A phenylalanine on one strand of the archaeal vitamin B12 import ATP-binding protein BtuD lies at the centre of this site. A 63-residue minibinder surrounds it with two helices and a strand, and that strand pairs with target strands on both sides. All structures and binding outcomes here come from computation rather than measurement.

Target sequence: MTLPKVLILDEPTIGLDTQTRRRLWDYIKKVNESGTTIFLTTHYMDEADLVSNWIDILDHGKIIASGVPAELKNALGRDMVYIETSNDAAATEALKSLESVREVKAASQGLVVTINVDGTHLLPQIMNMLKDKGIEISSINLKKPTLDDVFVHYTGRDIRNAGAEKLHRIMPKVVR

Starting binder: GPPLLVLMNVDDYEEALEALREYFDEKKRSGELSPEEADERFEIFKEALDRAMEEAERRRRRQ

A model of the two together, with the target as the first chain:
């Protein structure tokens, strides 16, 4: 009933199932929107990414990175663009000519382009360039880095456990 | 994954700082945290608060 001006929550979703965690996070967000400042700890990166205005990543009891989640992810410079075209070989050569493109790899369907700038700003340029060269795009999607990627970057710890590796699917996440 | 400290909309630095102090003082009184643990966590939370407020001030000054 009466909400405090400041709320401190220590691992509030630990031990809860996925559906209950979502409901609790929705409630926490509503409490914050009503004017309550919230400090919160969690080990769940995807939950932090969804709700936070500011995060601090801890390693061995120390803050190793701080900032707005979107800014931390963008600073990695590892956005990926998934493209399917009418002529992947020609598209590959055209894409490699761009200074903003770090790498172009063939995938099972189309191309995976790794870029060193914010992909949101680069997508229109890629589309125009390919169109000017007579190459049609049948599919184009941007995948941004995750907070897990940020953690790996700052700590150097390798999450190469093949069975536990969390790679973003090629398909857009919006489908659910 | 790694432990994260999340801050959601800090309006008043002094109020937030006082709330942090009261929170960790209560954890000491209850025995939930040792005095050393409570002090360490308070300093981490305070550092996080300070970083967020300094960035907010920098953005205001650039206007």
């Amino acid at each position: 009933m009466t909400l405090p001006k400041v709320l401190i929550l220590d691992e509030p979703t630990i031990g809860l199932d996925t559906q209950t965690r979502r409901r609790l996070w929705d409630y926490i967000k509503k409490v914050n929107e009503s004017g309550t400042t919230i400090f919160l700890t969690t080990h769940y990166m995807d939950e932090a990414d969804l709700v936070s205005n500011w995060i601090d990543i801890l390693d061995h009891g120390k803050i190793i990175a701080s900032g707005v989640p979107a800014e931390l992810k963008n600073a990695l410079g590892r956005d990926m663009v998934y493209i399917e075209t009418s002529n992947d070989a020609a598209a590959t050569e055209a894409l490699k000519s761009l200074e903003s493109v770090r790498e172009v790899k063939a995938a099972s369907q189309g191309l995976v382009v790794t870029i060193n700038v914010d992909g949101t700003h680069l997508l229109p340029q890629i589309m125009n360039m390919l169109k000017d060269k007579g190459i049609e795009i049948s599919s184009i999607n941007l995948k941004k880095p995750t907070l897990d990627d940020v953690f790996v970057h700052y700590t150097g710890r390798d999450i190469r456990n093949a069975g536990a590796e969390k790679l973003h699917r090629i398909m857009p996440k919006v489908v659910r | 994954g790694p432990p994260l400290l999340v801050l959601m909309n800090v309006d008043d630095y002094e109020e937030a700082l006082e709330a942090l102090r009261e929170y960790f003082d209560e954890k000491k009184r209850s025995g939930e945290l040792s005095p050393e643990e409570a002090d360490e966590r308070f300093e981490i939370f305070k550092e996080a608060l300070d970083r967020a407020m300094e960035e907010a001030e920098r953005r205001r000054r650039r206007q």

Each design makes swaps in the parent, the best binder so far.

What does p.Leu5Met/p.Phe45Val do to the starting binder? Predicted affinity falls sharply. In the parent, strand residue Leu5 pairs its backbone with target Asp56, while Phe45, on the second helix, rests against target Phe39 and Thr41. The variant cannot be placed reliably, and neither swap can be singled out.

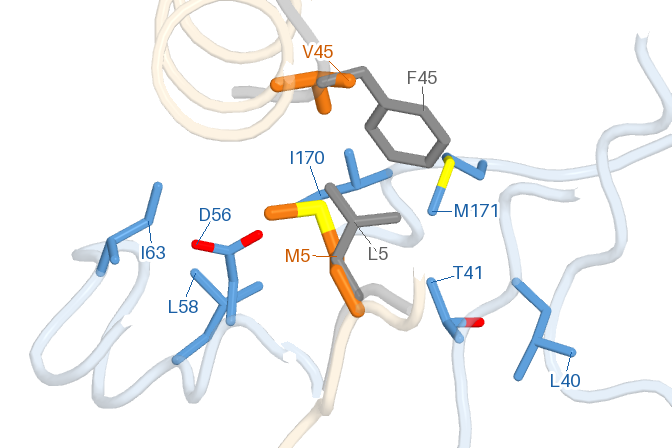
The p.Leu5Met/p.Phe45Val swaps, with old side chains gray, new ones orange and target residues, including Thr41 and Asp56, blue. Only one of the repeated predictions is pictured each time, with dashes for its possible hydrogen bonds; the text follows the consensus of the predictions, so the two can differ.

How does p.Leu7Gln, on the binder's strand, fare? Predicted affinity rises, and this design becomes the parent. Glutamine keeps leucine's contacts with target Phe39 and Trp54 and adds a backbone hydrogen bond to target Asn53. Fuller strand pairing may explain the gain.

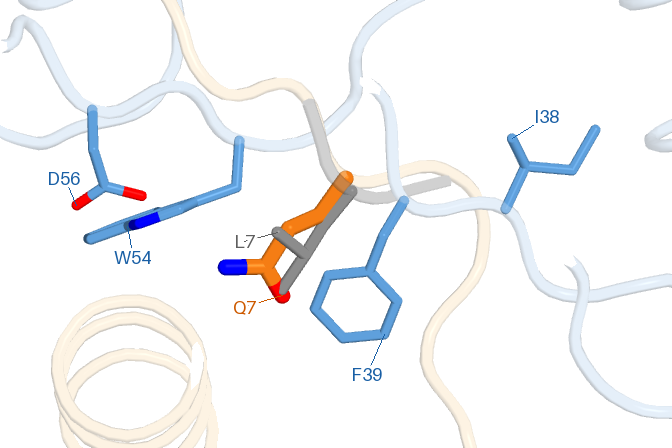
The p.Leu7Gln swap beside target Phe39, Trp54 and Asp56.

What happens next door with p.Met8Phe? Predicted affinity falls steeply. Methionine nestles among target Ile28, Asn32, Ile38 and Val51. The ring touches these and target Leu40, but the backbone's hydrogen bond to Asn32 disappears, suggesting that a rigid, bulky group sits awkwardly here.

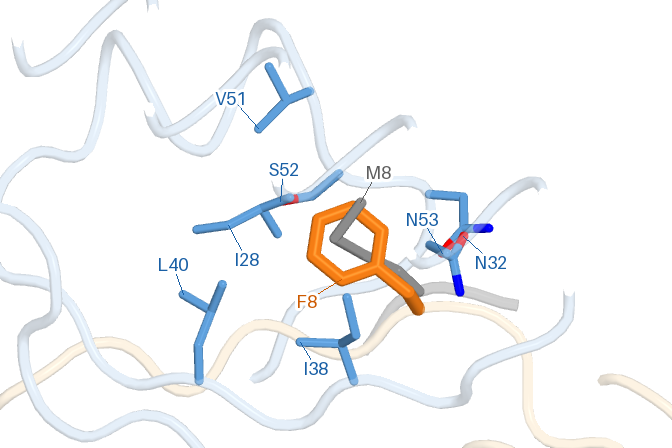
The p.Met8Phe swap among target Ile28, Asn32, Ile38 and Val51.

What follows from p.Leu5Asn/p.Phe45Tyr? There is a large fall in predicted affinity. The parent's Leu5 pairs with target Asp56 and its Phe45 touches target Thr41, but the variant has no dependable binding geometry. Asparagine generally suits strands poorly, which may contribute.

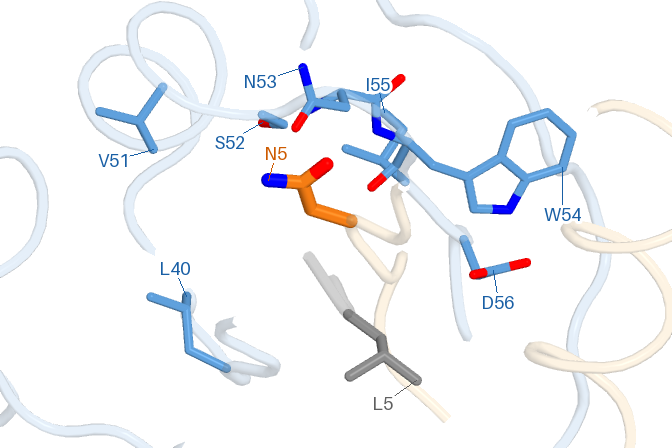
The p.Leu5Asn swap, overlaid on the parent's pose, near target Ile55 and Asp56.

How about p.Pro3Val/p.Arg41Tyr? Predicted affinity falls far below the parent's. In the binder's opening loop, valine touches target Thr41 instead of proline's partners His43, Met45, Phe151 and Ile159. On the second helix, tyrosine gives up arginine's salt bridge to target Asp10 and finds no lasting partner. Either swap could be responsible.

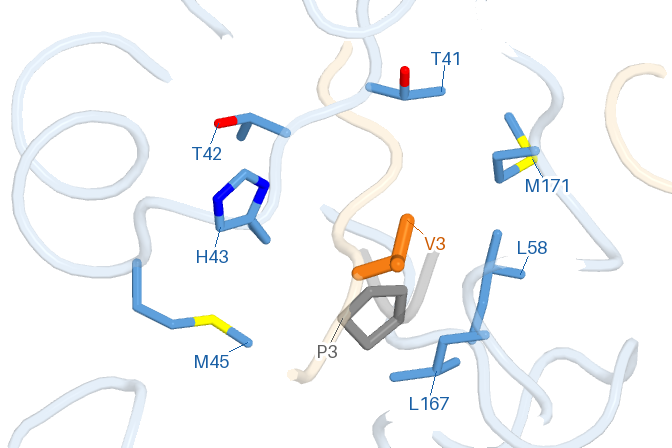
The p.Pro3Val swap near target Thr41, His43 and Met45.

What is the effect of p.Gly1Ser/p.Ala48Gly? Predicted affinity rises, and both swaps are carried forward. The binder's first residue only grazes target His43 either way, while glycine on the second helix loosens alanine's contact with target Asp56. These contacts do not explain the gain.

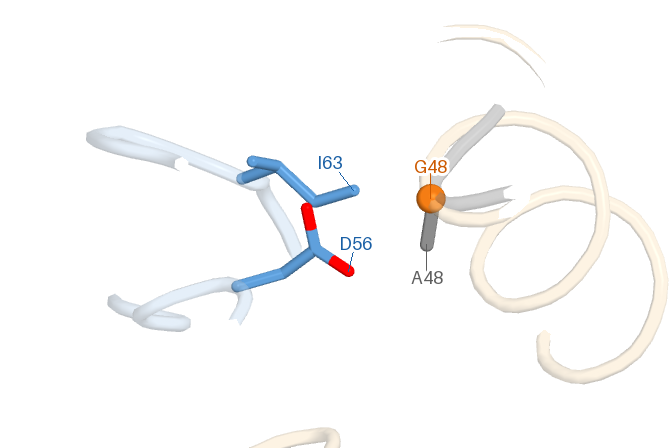
The p.Ala48Gly swap opposite target Asp56 and Ile63.

Where does p.Pro3Glu/p.Arg41Lys lead? Predicted affinity holds about level, so the parent stays. Glutamate keeps the backbone bond to target Leu58 but approaches the like charges of target Asp10 and Glu11. Lysine does not maintain the salt bridge to Asp10, which therefore seems dispensable.

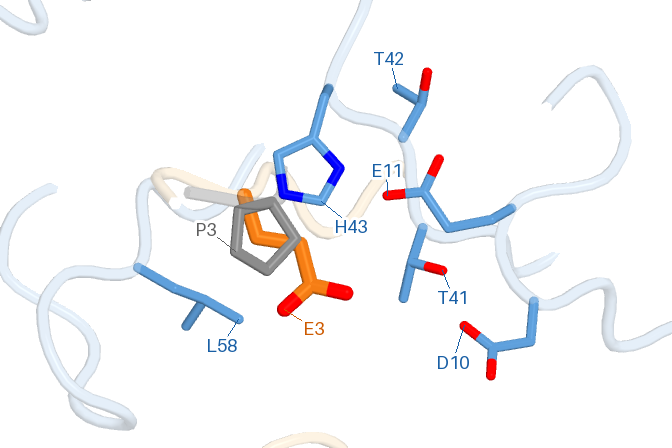
The p.Pro3Glu swap near target Asp10, Glu11 and Leu58.

What comes of p.Met8Ala? Predicted affinity falls heavily. Alanine retains the backbone hydrogen bonds but loses methionine's packing against target Ile28, Asn32, Ile38 and Val51. Filling this largely hydrophobic pocket appears to matter beyond strand pairing alone.

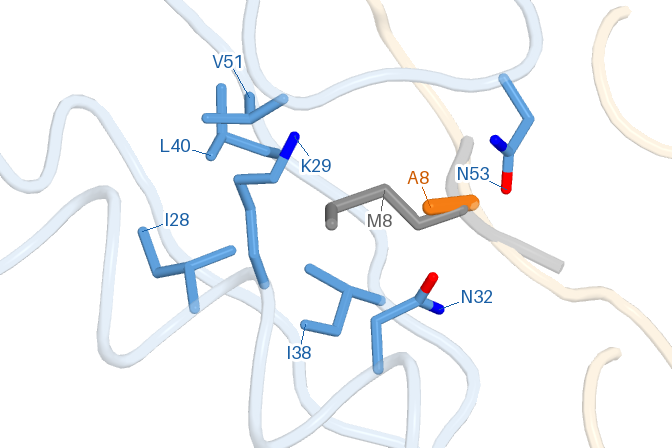
The p.Met8Ala swap with target Ile28, Ile38 and Val51.

How does the first helix take p.Glu15Gln? Predicted affinity is essentially unchanged, and the swap is not kept. Glutamine loses the salt bridge to target Lys5 but still lies against it and also touches target Val6. The charge pair apparently adds little.

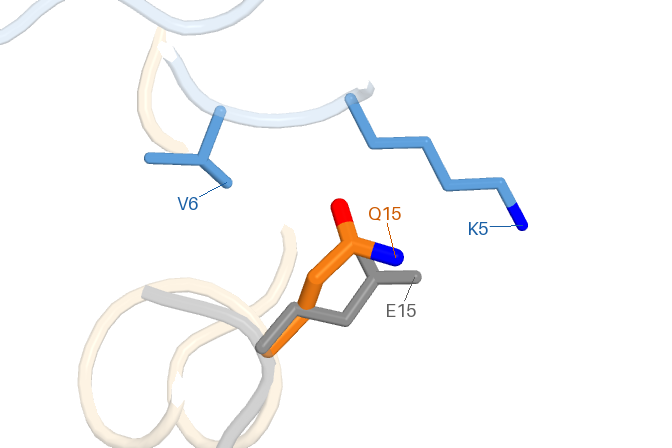
The p.Glu15Gln swap beside target Lys5 and Val6.

What if the strand carries p.Gln7Phe/p.Met8Ala? Predicted affinity falls sharply. No trustworthy pose remains to compare with the parent, whose Gln7 meets target Phe39 and Trp54 while Met8 fills the pocket. The alanine swap is already costly alone, so phenylalanine's share is unknown.

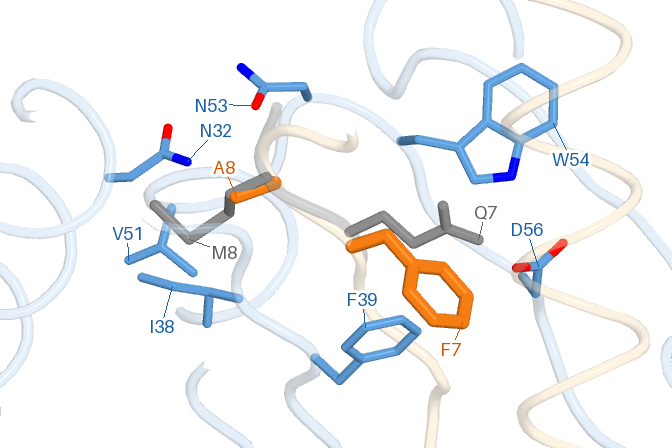
The p.Gln7Phe/p.Met8Ala swaps among target Ile38, Phe39 and Trp54.

What does p.Pro2Tyr/p.Ala52Asn bring? A rise in predicted affinity makes this the parent. Where proline merely brushes the target, tyrosine settles against its Thr41 and Leu58. On the second helix, asparagine keeps alanine's contact with target Trp54, and binder Gln7 gains a hydrogen bond to target Asp56. Either the added packing or that bond could help.

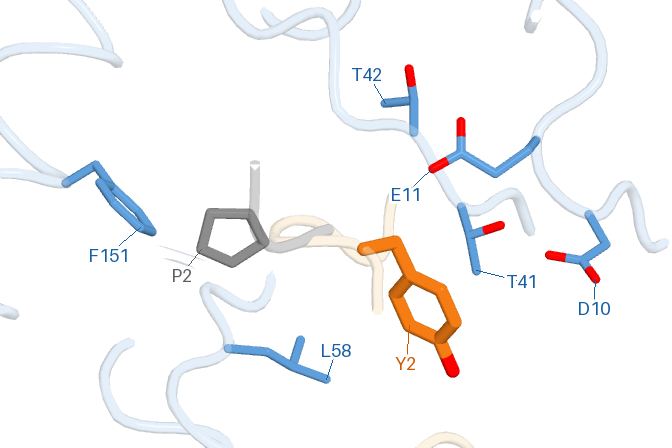
The p.Pro2Tyr swap near target Thr41 and Leu58.

How does p.Pro3Glu behave alone? Predicted affinity barely moves, and proline stays. Glutamate trades packing on target His43, Met45 and Phe151 for Thr41, again close to acidic Asp10 and Glu11. New hydrogen bonds from binder Ser1 and Tyr2 to target His60 and His43, respectively, may compensate.

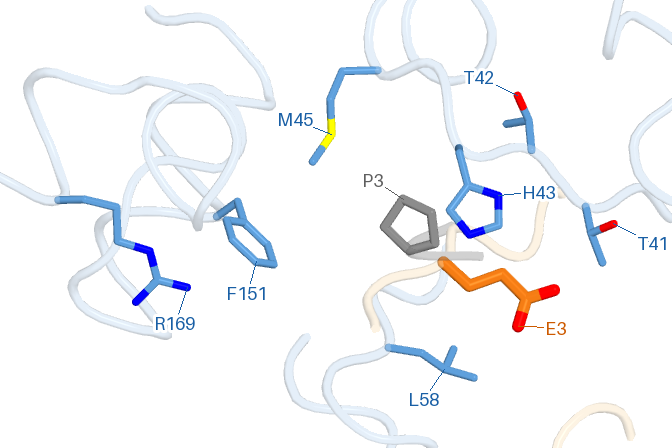
The p.Pro3Glu swap with target Thr41, His43 and Phe151.

What results from p.Glu47Pro/p.Leu49Arg in the second helix? Predicted affinity falls a long way. The parent's Glu47 touches target Ile63 and its Leu49 covers target Phe39, whereas the variant's placement is uncertain. Proline may disrupt the helix, and arginine would bring charge to a hydrophobic contact.

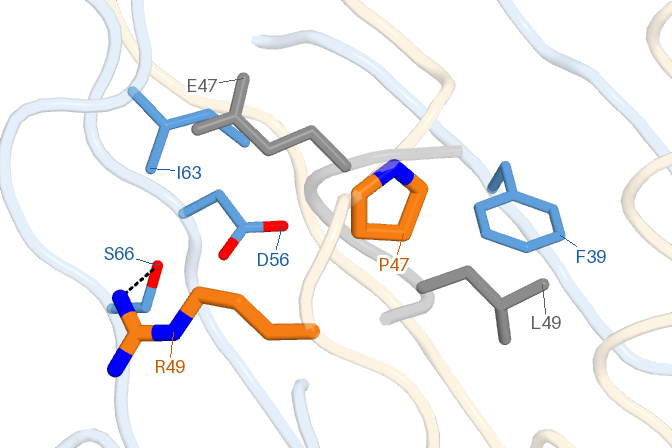
The p.Glu47Pro/p.Leu49Arg swaps near target Phe39 and Ile63.

And p.Phe45Tyr by itself? Predicted affinity stays about the same, as does the choice of parent. Tyrosine keeps the contact with target Phe39, though not Thr41. This tolerance points toward p.Leu5Asn as the trouble in the earlier pair, although that design has a different parent.

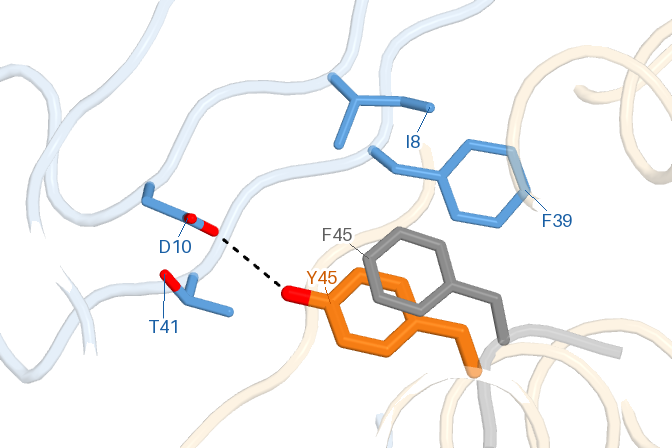
The p.Phe45Tyr swap beside target Phe39 and Thr41.

What does p.Asn9Tyr do in the loop after the strand? It brings a steep fall in predicted affinity. Backbone bonds to target Thr37 and Asn53 survive, but asparagine's hydrogen bond to target Asn32 goes, and binder Val10 leaves target Phe39. A small polar side chain seems to suit this turn.

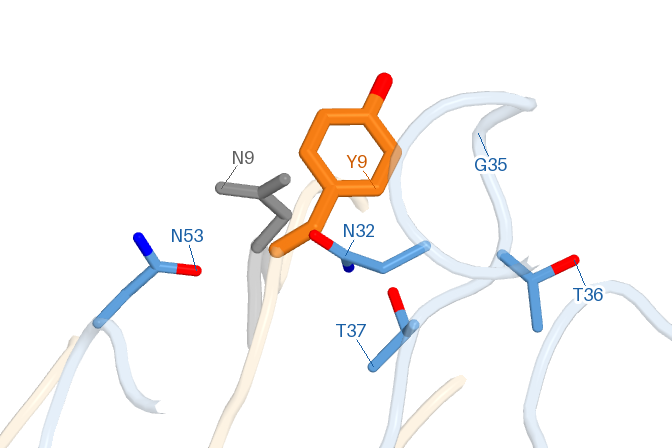
The p.Asn9Tyr swap among target Asn32, Thr37 and Asn53.

What happens with p.Tyr2Phe/p.Gly48Ala? Predicted affinity remains roughly level, and the parent is retained. Phenylalanine lies against target Thr41 and Leu58 just as tyrosine does, and alanine regains its contact with target Asp56. Unless the two swaps offset each other, neither the tyrosine hydroxyl nor the glycine appears essential.

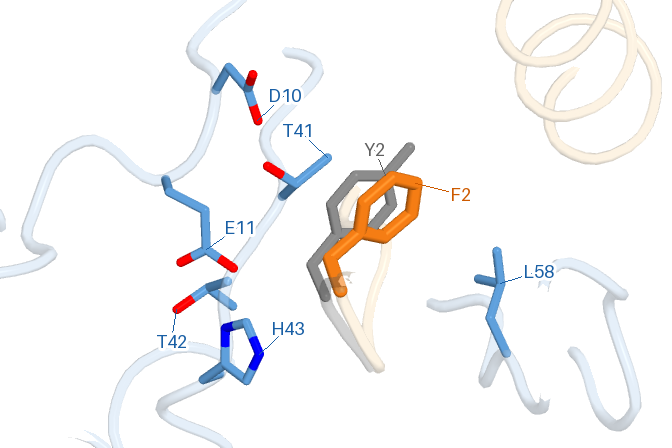
The p.Tyr2Phe swap near target Thr41 and Leu58.

How does p.Ala19Leu/p.Asn52Trp, with a swap on each helix, turn out? Predicted affinity falls by a wide margin. Leucine still touches target Val6 and tryptophan still touches target Trp54, but binder Gln7 loses its hydrogen bond to target Asp56. The larger side chains find no new partners and may crowd the interface, though their separate effects are unknown.

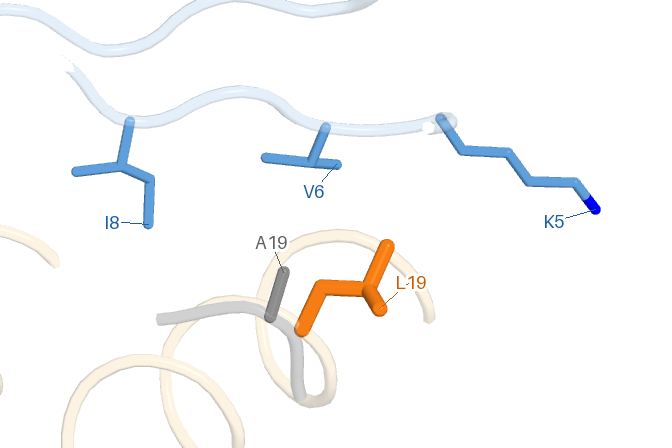
The p.Ala19Leu swap beside target Lys5, Val6 and Ile8.

How does p.Asn9Leu/p.Leu49Tyr compare with the parent? Predicted affinity falls greatly. Leucine loses the hydrogen bonds to target Asn32, Thr37 and Asn53, while tyrosine still meets target Phe39. The loop is a plausible cause, given the result for p.Asn9Tyr, but a cost from the larger helix residue cannot be excluded.

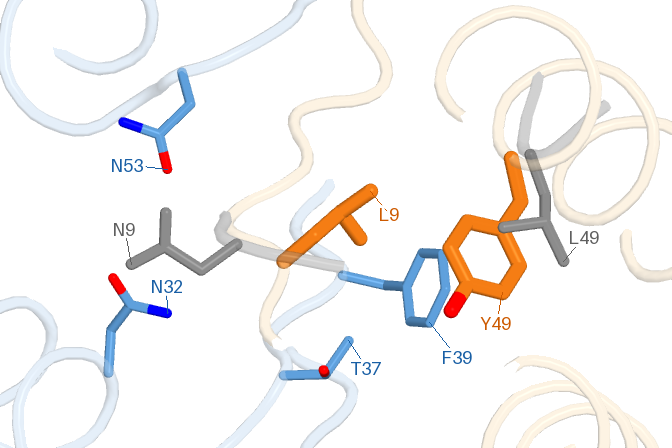
The p.Asn9Leu/p.Leu49Tyr swaps with target Asn32, Thr37 and Phe39.

What does p.Leu4Ile/p.Tyr23Arg do? Predicted affinity falls. On the strand, isoleucine keeps the backbone bond to target Thr42 and the contact with Met45, but its other packing shifts from target Thr42 and Ile57 to Ala48 and Ile55. On the first helix, arginine stays against target Ile8 and adds a hydrogen bond to its backbone. Binder Lys27 replaces Arg41 as the salt-bridge partner of target Asp10, while binder Glu32 comes close to that same acid and binder Pro3 leaves target Met45 and Phe151. The lost packing or the charge repulsion could contribute, and neither swap is isolated.

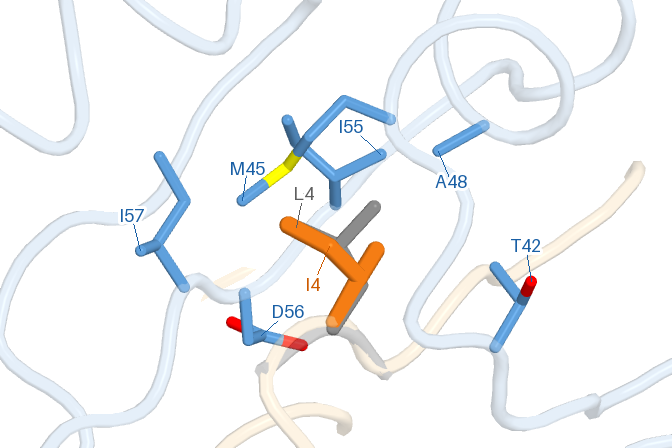
The p.Leu4Ile swap among target Thr42, Met45, Ala48 and Ile55.

The best design overall carries p.Gly1Ser/p.Pro2Tyr/p.Leu7Gln/p.Ala48Gly/p.Ala52Asn. Its predicted affinity is far above the starting binder's, and its interface is modelled with confidence.

Final binder: SYPLLVQMNVDDYEEALEALREYFDEKKRSGELSPEEADERFEIFKEGLDRNMEEAERRRRRQ

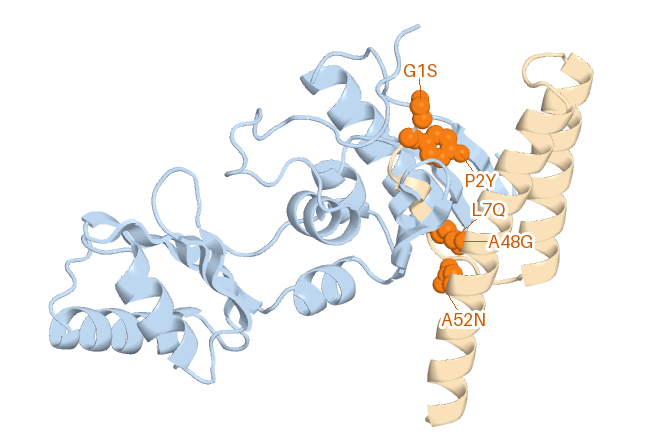
The whole final complex, with the target pale blue, the binder pale orange and the side chains that differ from the start as orange spheres.

For this target, the predictions favor a binder whose residues 3 to 8 pair their backbone with the target strands on both sides. Along that stretch they favor leucine at positions 4 and 5, though these are changed only alongside other swaps, and glutamine over leucine at 7. The clearest preferences are for a flexible, hydrophobic methionine at 8, in the pocket lined by target Ile28, Ile38 and Val51, and a small polar asparagine at 9, bonded to target Asn32. The opening loop accepts tyrosine or phenylalanine at 2 and proline or glutamate at 3.

On the helices, the predictions favor covering target Phe39 with an aromatic ring at binder position 45 and leucine at 49, and keeping 19, 48 and 52 small, although most of this evidence comes from paired swaps. The salt bridges to target Lys5 and Asp10 seem to matter less. The predictions argue against shrinking binder Met8 or replacing it with a ring, against bulky residues at 9 and, less certainly, against proline within the second helix or charge against target Phe39.